A tyrosine sits at the end of a β-strand on a bacterial pseudouridine synthase, an enzyme that converts uridine in RNA to pseudouridine. A 63-residue minibinder is modelled around that ring, with a strand on one side and a helix on the other.

Target sequence (possibly one domain of the enzyme): MYGFTLHRVAETNVPLRDFLMTDCGISRKMLTQVKHGGLILVNGEPRTVRYDVLPGDAVTVHFPIERPAAAMVRSSRPLNVLYEDDYLLAVDKPPGIATIPSRLHPTDTLANAVLGYYERIGLSSAIHVINRLDRDTSGVVLFAKYAYVHHRFSELQKSGGLTRTYVALVEGVVEPQTIDAPIGRAEHSIMERVVTEDGQHAVTHVRQTVSYGDVSALTIQLETGRTHQIRVHLRHLGHPLIGDTMYGGDTRLPRHALHSLDATFRHPLTDERVTVTAPIPDDFQQLLT

Starting binder: MKLRLRSLFGSDYERLSEVLNELSGVDARALAQALIEYAARHPDRAITPEDIRRLAEEVRRER

Predicted structure:
């Protein structure tokens, strides 16, 4: 029994190893897994990676079946599915749950619910999270159904092929601008982050602002994805998120007002442009008074 | 209460103010929400008076 299966047609005369690693985007680690628990066929016949493929050769790679970690708990929490195909799943994460399990949140995270969902649809695979959101951030989270798909998506992200847009609500007027300021750990806190010259590179773009009364809605895109990045950068501007009490926001909302609105990407297997959108949550409306 | 719009790609602020002043029979909160959604869906382009008028009409029709 195999998991993910890749079909490709060779276009040049090269060793199969080279075709698989460059043209098919199979990492060295994944190739090792295929050699030990999978199967490689050329024109329906098993071949080793030393085989020379010819233009027109039909190459099939059967990856080993993937299994979740034995200790990972399935959750029956319903998912709000925004997009799904054979390779990808996008869900609208509610605020108040973590994206992945941790010591503080071991069993009732979004990932636990996705694993429960996989069981219900008969998919045997491990969880592959493409992006993480803070516990109280809402909106789009992407999952790859297979390690190979996750790897291809990771390569896409490195080339700028995934664009994510957030909506953030703050008090006061903020001009569109770019915040390019490194982020590190606060000296006196385990959880808190701060802008510091010794931190890691972090860039946040405020693309557009809409102000209504004393509240501004910011359209935000990121170049980097550091822990609490938007929250820290907005505090740095003097405009912390409404509801973000850790970083100086008020209590007008019982969570920080941040929403991952959409993700746009070139599908790693089909090359089609995909946009996934999570509607702006209803709790933001009470802030437009 | 004032609805304002700013963009990295520039906006004719005076013209946008004129459009906002011309709007009547539209719920300002509903228009603000529509503008927030529209701006977020189009992060790389300026919002035009025509966009605002179109959104206002859509908001009116949903009432």
């Amino acid at each position: 029994m195999y998991g993910f299966t890749l079909h490709r047609v060779a276009e040049t005369n090269v060793p199969l190893r080279d075709f698989l690693m460059t043209d098919c985007g199979i990492s060295r680690k994944m190739l090792t897994q295929v050699k030990h628990g999978g199967l490689i066929l050329v024109n329906g016949e098993p071949r080793t990676v030393r085989y020379d493929v010819l233009p027109g050769d039909a190459v099939t790679v059967h990856f080993p079946i993937e299994r979740p970690a034995a200790a990972m708990v399935r959750s029956s929490r319903p998912l709000n599915v925004l997009y799904e195909d054979d390779y990808l799943l996008a869900v609208d994460k509610p605020p108040g749950i973590a994206t992945i399990p941790s010591r503080l949140h071991p069993t009732d995270t979004l990932a636990n619910a996705v694993l429960g969902y996989y069981e219900r649809i008969g998919l045997s695979s491990a969880i592959h999270v493409i992006n993480r959101l803070d516990r109280d951030t809402s909106g789009v989270v992407l999952f790859a159904k297979y390690a190979y798909v996750h790897h291809r998506f990771s390569e896409l992200q490195k080339s700028g092929g995934l664009t994510r847009t957030y909506v953030a609500l703050v008090e006061g007027v903020v001009e569109p601008q770019t915040i390019d300021a490194p982020i590190g750990r606060a000296e006196h806190s385990i959880m808190e982050r701060v802008v510091t010259e010794d931190g890691q590179h972090a860039v946040t773009h405020v693309r557009q602002t809409v102000s209504y009364g004393d509240v501004s809605a910011l359209t935000i895109q990121l170049e980097t994805g550091r822990t609490h990045q938007i929250r820290v950068h907005l505090r740095h501007l003097g405009h912390p998120l409404i509801g973000d009490t850790m970083y100086g926001g008020d209590t007008r909302l019982p969570r920080h007002a941040l929403h991952s609105l959409d993700a746009t990407f070139r599908h790693p297997l089909t090359d089609e442009r995909v946009t996934v959108t999570a509607p702006i949550p209803d709790d933001f409306q009470q802030l437009l008074t | 209460m004032k609805l304002r719009l700013r963009s990295l790609f520039g906006s004719d602020y005076e013209r946008l103010s004129e459009v906002l002043n011309e709007l009547s029979g539209v719920d300002a909160r509903a228009l603000a929400q529509a503008l927030i959604e529209y701006a977020a869906r189009h992060p790389d382009r300026a919002i035009t008076p025509e966009d605002i008028r179109r959104l206002a009409e859509e908001v009116r029709r949903e009432r």

The structures and every effect on binding described here come from computation, with no experiment behind them.

The tyrosine is the target's Y212. The binder's first strand pairs with the target's backbone along R207 to G213, its second helix lies across V210, A217, I280 and L288, and the following loop meets the target's Q208. Each trial mutates the current lead, initially the starting binder.

## Trial 1: Positions 28 and 29

With A28->P and R29->A, both in the second helix, the binder is less likely to bind, by the model. No reliable pose emerges. In the lead, A28 only grazes the target's Y212, while R29 lies against Y212 and L288 and hydrogen-bonds to both. Alanine cannot match that reach, and proline may disturb the helix, so either mutation could be responsible.

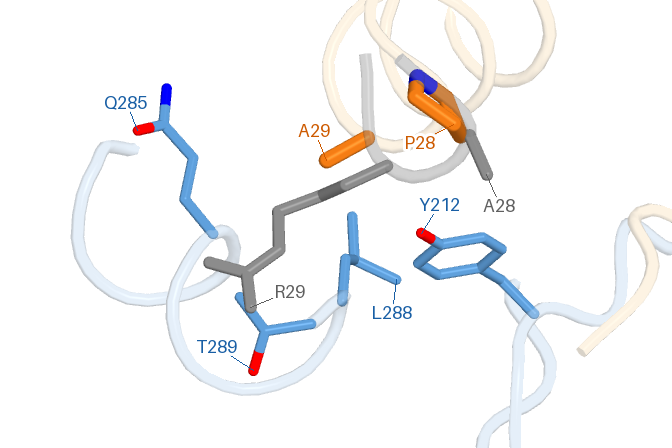
A28->P and R29->A near the target's Y212, Q285, L288 and T289, with old side chains gray, new ones orange and target residues blue. Only one of the repeated predictions is pictured each time, with dashes for its possible hydrogen bonds; the description keeps to bonds found in a majority of the models.

## Trial 2: Position 33

Q33->M, one helical turn further along, makes binding more likely in the model. Glutamine touches only the target's Q285, whereas methionine also reaches I280 and L288. A flexible, nonpolar side chain probably suits these greasy neighbors better than an amide does. Nearby, the binder's L35 picks up V210, and I36 trades L288 for I280. M33 is carried forward.

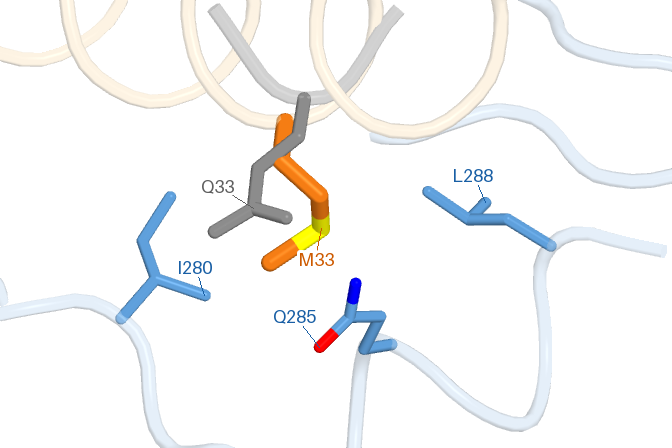
Q33->M beside the target's I280, Q285 and L288.

## Trial 3: Positions 3 and 47

Combining L3->I in the strand with I47->W in the loop gives a design the model finds far more likely to bind. Position 3 rests against the target's Y212 before and after, though β-branched isoleucine generally favors strands more than leucine does. At 47, isoleucine hardly reaches the target's Q208, while tryptophan hydrogen-bonds to it and leans on V210. The binder's R29 also settles against Y212. This trial cannot divide the credit, and both mutations join the lead.

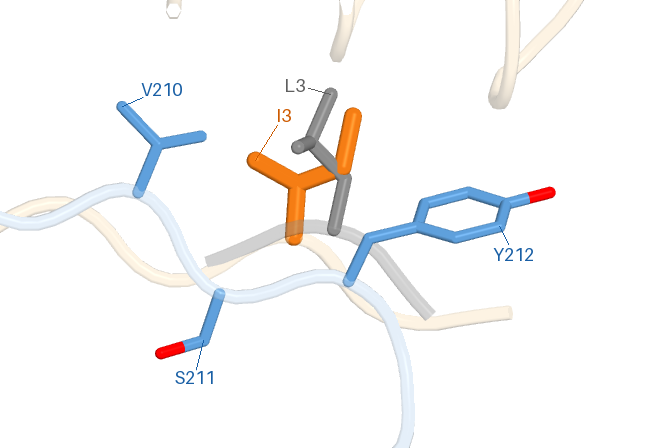
L3->I alongside the target's V210, S211 and Y212.

## Trial 4: Positions 3 and 29

I3->L together with R29->V leaves the binder far less likely to bind, by the model. It no longer docks convincingly. The lead's I3 touches the target's Y212, and its R29 contacts Y212 and L288 while hydrogen-bonding to the backbone of Q285 and L288. Valine is short and has no side-chain donor, a plausible handicap, but undoing the isoleucine may cost something too.

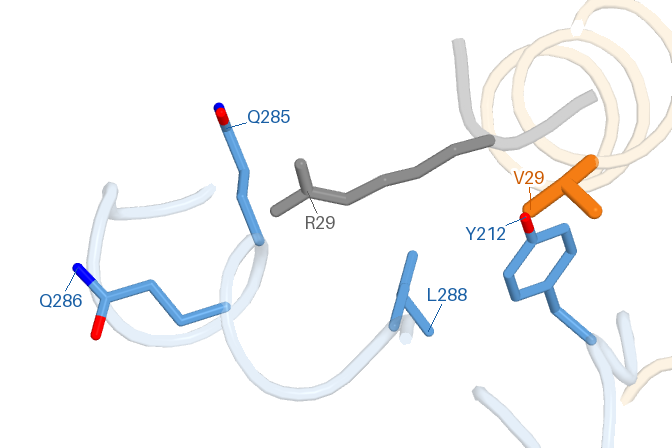
R29->V, with the variant laid onto the earlier design's pose, near the target's Y212, Q285, Q286 and L288.

## Trial 5: Position 4

The model judges the strand mutation R4->Y less likely to bind. Arginine touches the target's V173 and forms a salt bridge with E175. Tyrosine keeps the backbone pairing with S211 and rests against that residue, but gives up V173 and E175. The missing charge is a likely cause, although the binder's E37 and W47 also slip off I280 and V210, respectively. R4 stays.

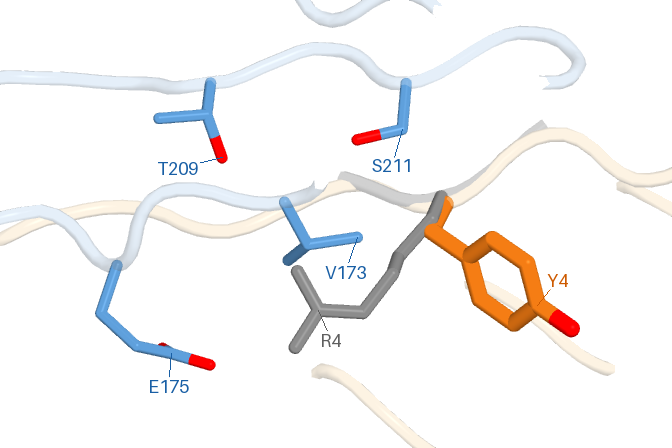
R4->Y with the target's V173, E175, T209 and S211.

## Trial 6: Positions 8 and 37

L8->A, just past the strand, and E37->D, in the second helix, together make the design more likely to bind, by the model. Alanine retains the backbone bond and contact with the target's R207 but lets go of P176 and Q177. Aspartate only brushes L261 and I280, where glutamate lay against I280. The binder's D44 also loses a salt bridge to R207. These thinner contacts do not explain the gain. Both mutations pass into the current lead.

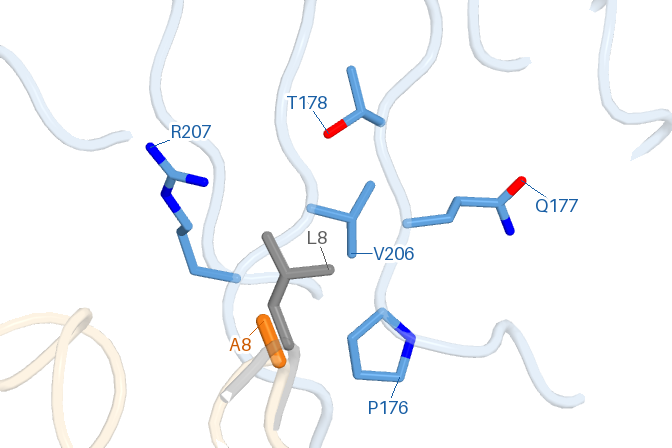
L8->A near the target's P176, Q177, T178, V206 and R207.

## Trial 7: Position 49

Binding becomes less likely in the model with P49->E, in the third helix. Neither side chain holds a lasting contact with the target, yet the binder's I36 loses touch with L288. The effect is presumably indirect: proline often suits the beginning of a helix and may help set the fold. The lead keeps P49.

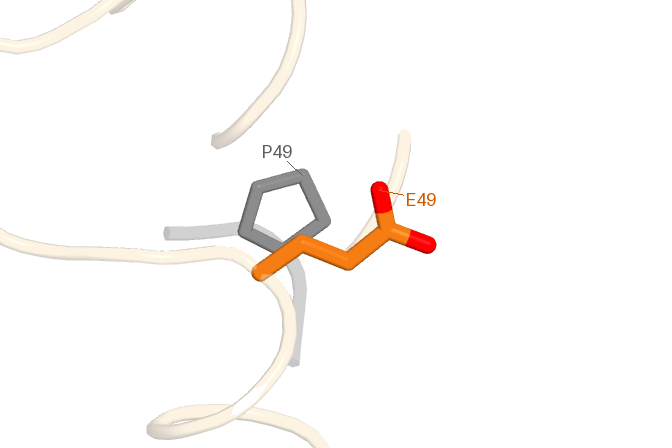
P49->E, with no target residue close enough to draw.

## Trial 8: Position 29

After R29->K, the binder is about as likely to bind as the lead, by the model. Lysine keeps the contacts with the target's Q285 and L288 and the hydrogen bond to L288's backbone. It drops the bond to Q285 but touches Y212. A long, positively charged side chain seems to serve in either form, and R29 remains.

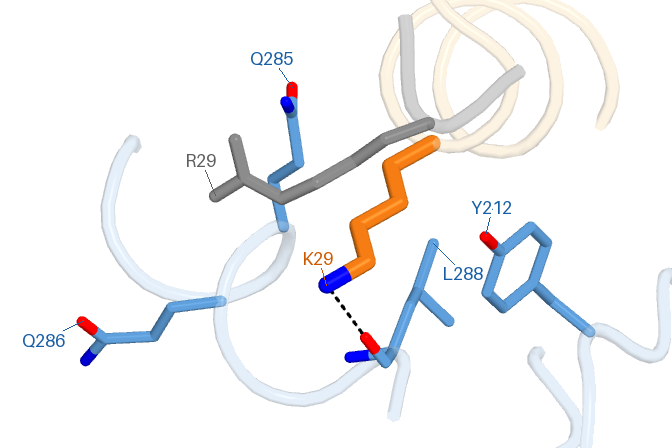
R29->K among the target's Y212, Q285, Q286 and L288.

## Trial 9: Position 42

H42->N, in the loop after the second helix, leaves the modelled likelihood of binding essentially unchanged. Both residues hydrogen-bond to the target's Q208 through their backbone, which probably explains why the side chain can be swapped. H42 is retained.

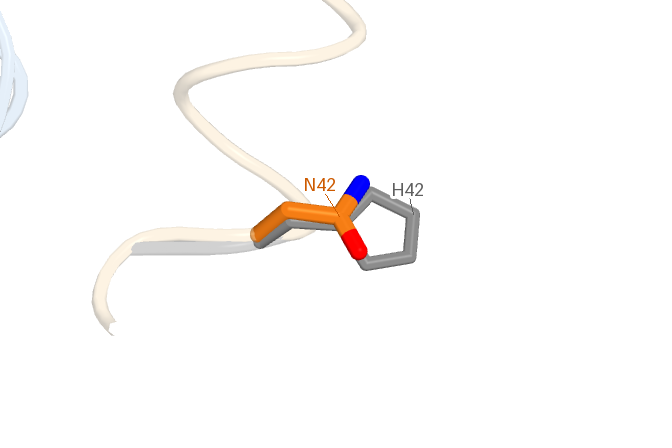
H42->N, with no target residue near enough to be shown.

## Trial 10: Positions 43 and 45

The loop pair P43->R and R45->L is far less likely to bind, according to the model. Proline nestles against the target's R207 and Q221 and bonds to Q208 through its backbone; arginine keeps only Q221. Leucine at 45 loses that position's backbone bond to Q208, and the binder's S7 and H42 lose their bonds to it too. This suggests the loop has changed shape, though either mutation could be the cause. Neither is kept.

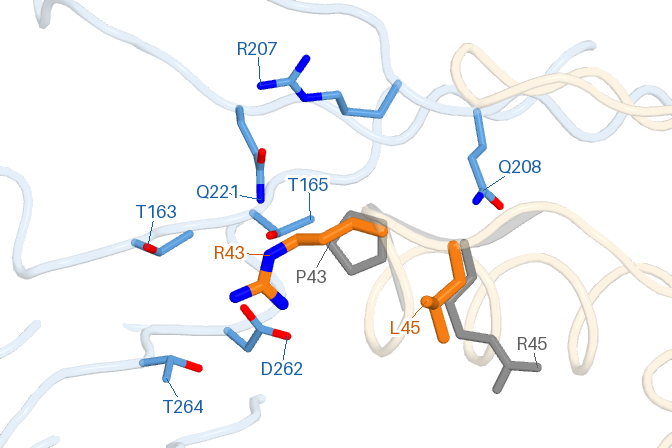
P43->R and R45->L facing the target's T163, T165, R207, Q208, Q221, D262 and T264.

## Trial 11: Positions 2 and 35

With K2->F near the N-terminus and L35->H in the second helix, the model makes binding far less likely. It finds no dependable placement for the variant. The lead's K2 touches the target's Y212, pairs with G213 and hydrogen-bonds to the backbone of T289, while L35 covers V210. Phenylalanine lacks lysine's donor group, and histidine brings polarity to a nonpolar contact. Either could hurt, and the lead stands.

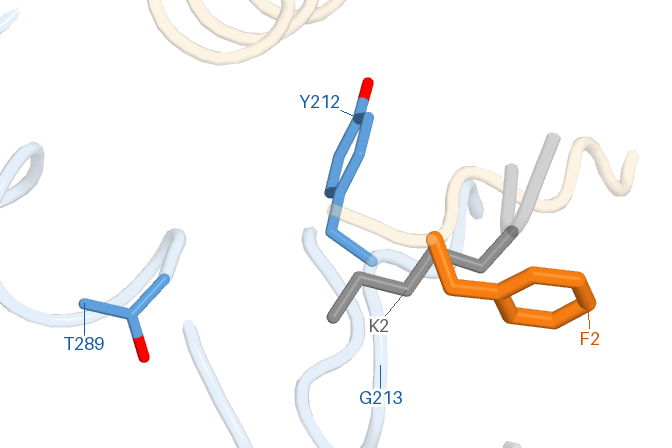
K2->F next to the target's Y212, G213 and T289.

## Trial 12: Position 28

A28->Q is roughly as likely to bind as the current lead, by the model. The longer helix side chain reaches properly onto the target's Y212, and the binder's S7 and F9 gain contacts around Q208. Meanwhile K2, L35 and I36 lose their packing against G213, V210 and I280, respectively. The gains and losses may cancel, and A28 stays.

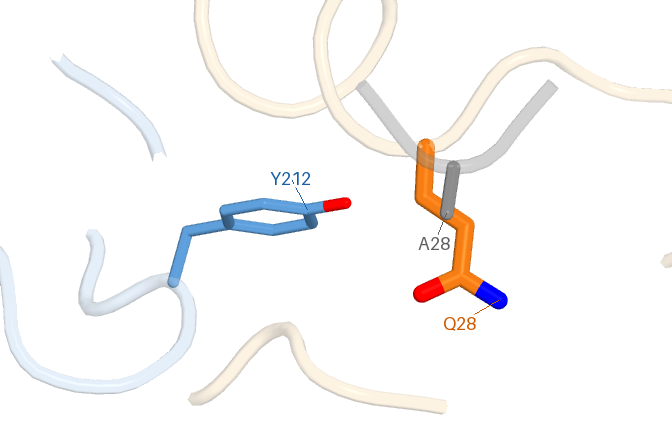
A28->Q beside the target's Y212.

## Trial 13: Position 62

The charge reversal E62->R makes binding neither more nor less likely in the model. This position at the end of the third helix has no persistent target contact with either residue, so its charge probably matters little to the interface. The lead is unchanged.

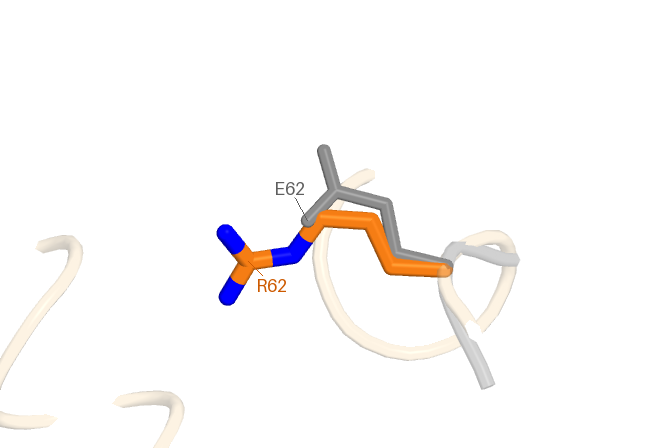
E62->R, with no target residue within drawing range.

## Trial 14: Positions 15 and 47

R15->E in the first helix plus W47->I in the loop comes out about equally likely to bind, by the model. Position 15 stays clear of the target. Isoleucine gives up tryptophan's hydrogen bond to the target's Q208 and its contact with V210, while the binder's A39 gains a backbone bond to Q208 and R6 loses its salt bridge to E175.

Tryptophan thus looks dispensable here. That hints that I3 drove the gain in trial 3, though no variant isolates it. The lead keeps R15 and W47.

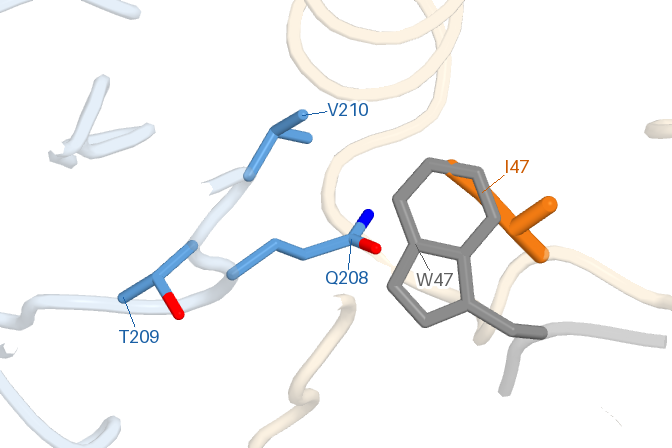
W47->I by the target's Q208, T209 and V210.

## Trial 15: Positions 5 and 7

By the model, L5->Q with S7->R, both in the strand, is far less likely to bind. Leucine sits against the target's V210, whereas glutamine merely skims Q208 and T209. Serine's hydrogen bond to Q208 disappears, and arginine finds no stable partner. The binder's R6 and A8 also lose their backbone bonds to T209 and R207, so this end of the strand appears to peel away. The two mutations cannot be separated, and neither is adopted.

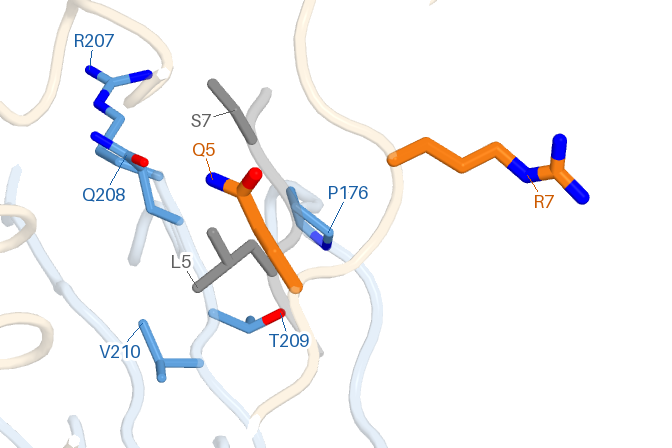
L5->Q and S7->R along the target's P176, R207, Q208, T209 and V210.

## What this target wants

The best design overall is the lead from trial 6, carrying L3->I, L8->A, Q33->M, E37->D and I47->W. The model gives it a confident interface and finds it far more likely to bind than the starting binder.

Final binder: MKIRLRSAFGSDYERLSEVLNELSGVDARALAMALIDYAARHPDRAWTPEDIRRLAEEVRRER

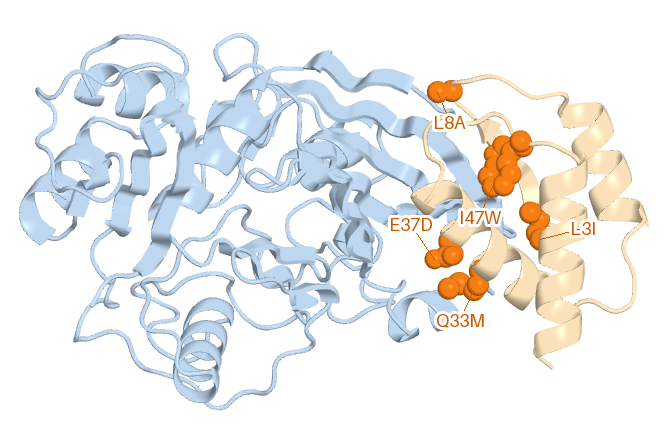
The whole final complex, with the target pale blue, the binder pale orange and side chains that differ from the start as orange spheres.

The predictions favor a binder strand paired with the target's R207 to G213. Along it, the binder's K2 and I3 meet Y212, nonpolar L5 covers V210, small polar S7 bonds to Q208, and R6 pairs with E175. Arginine is also preferred to tyrosine at 4.

On the binder's helix, they favor nonpolar side chains at 33, 35 and 36 over the target's V210, A217, I280 and L288, with methionine at 33 the one gain traced to a single mutation. Position 29 suits arginine or lysine, long enough to reach L288's backbone. In the loop, they favor keeping P43 and R45, whose backbones join that of position 42 in holding the target's Q208, and keeping P49 just beyond. Binder positions 15, 42, 47 and 62 tolerate the swaps tried, and 28 accepts glutamine.

The changes to avoid, as predicted, are short side chains at 29, polar ones over V210, and substitutions that loosen the strand pairing or the loop around Q208. Those warnings rest mostly on paired mutations, so they are firmer for each region than for any single residue.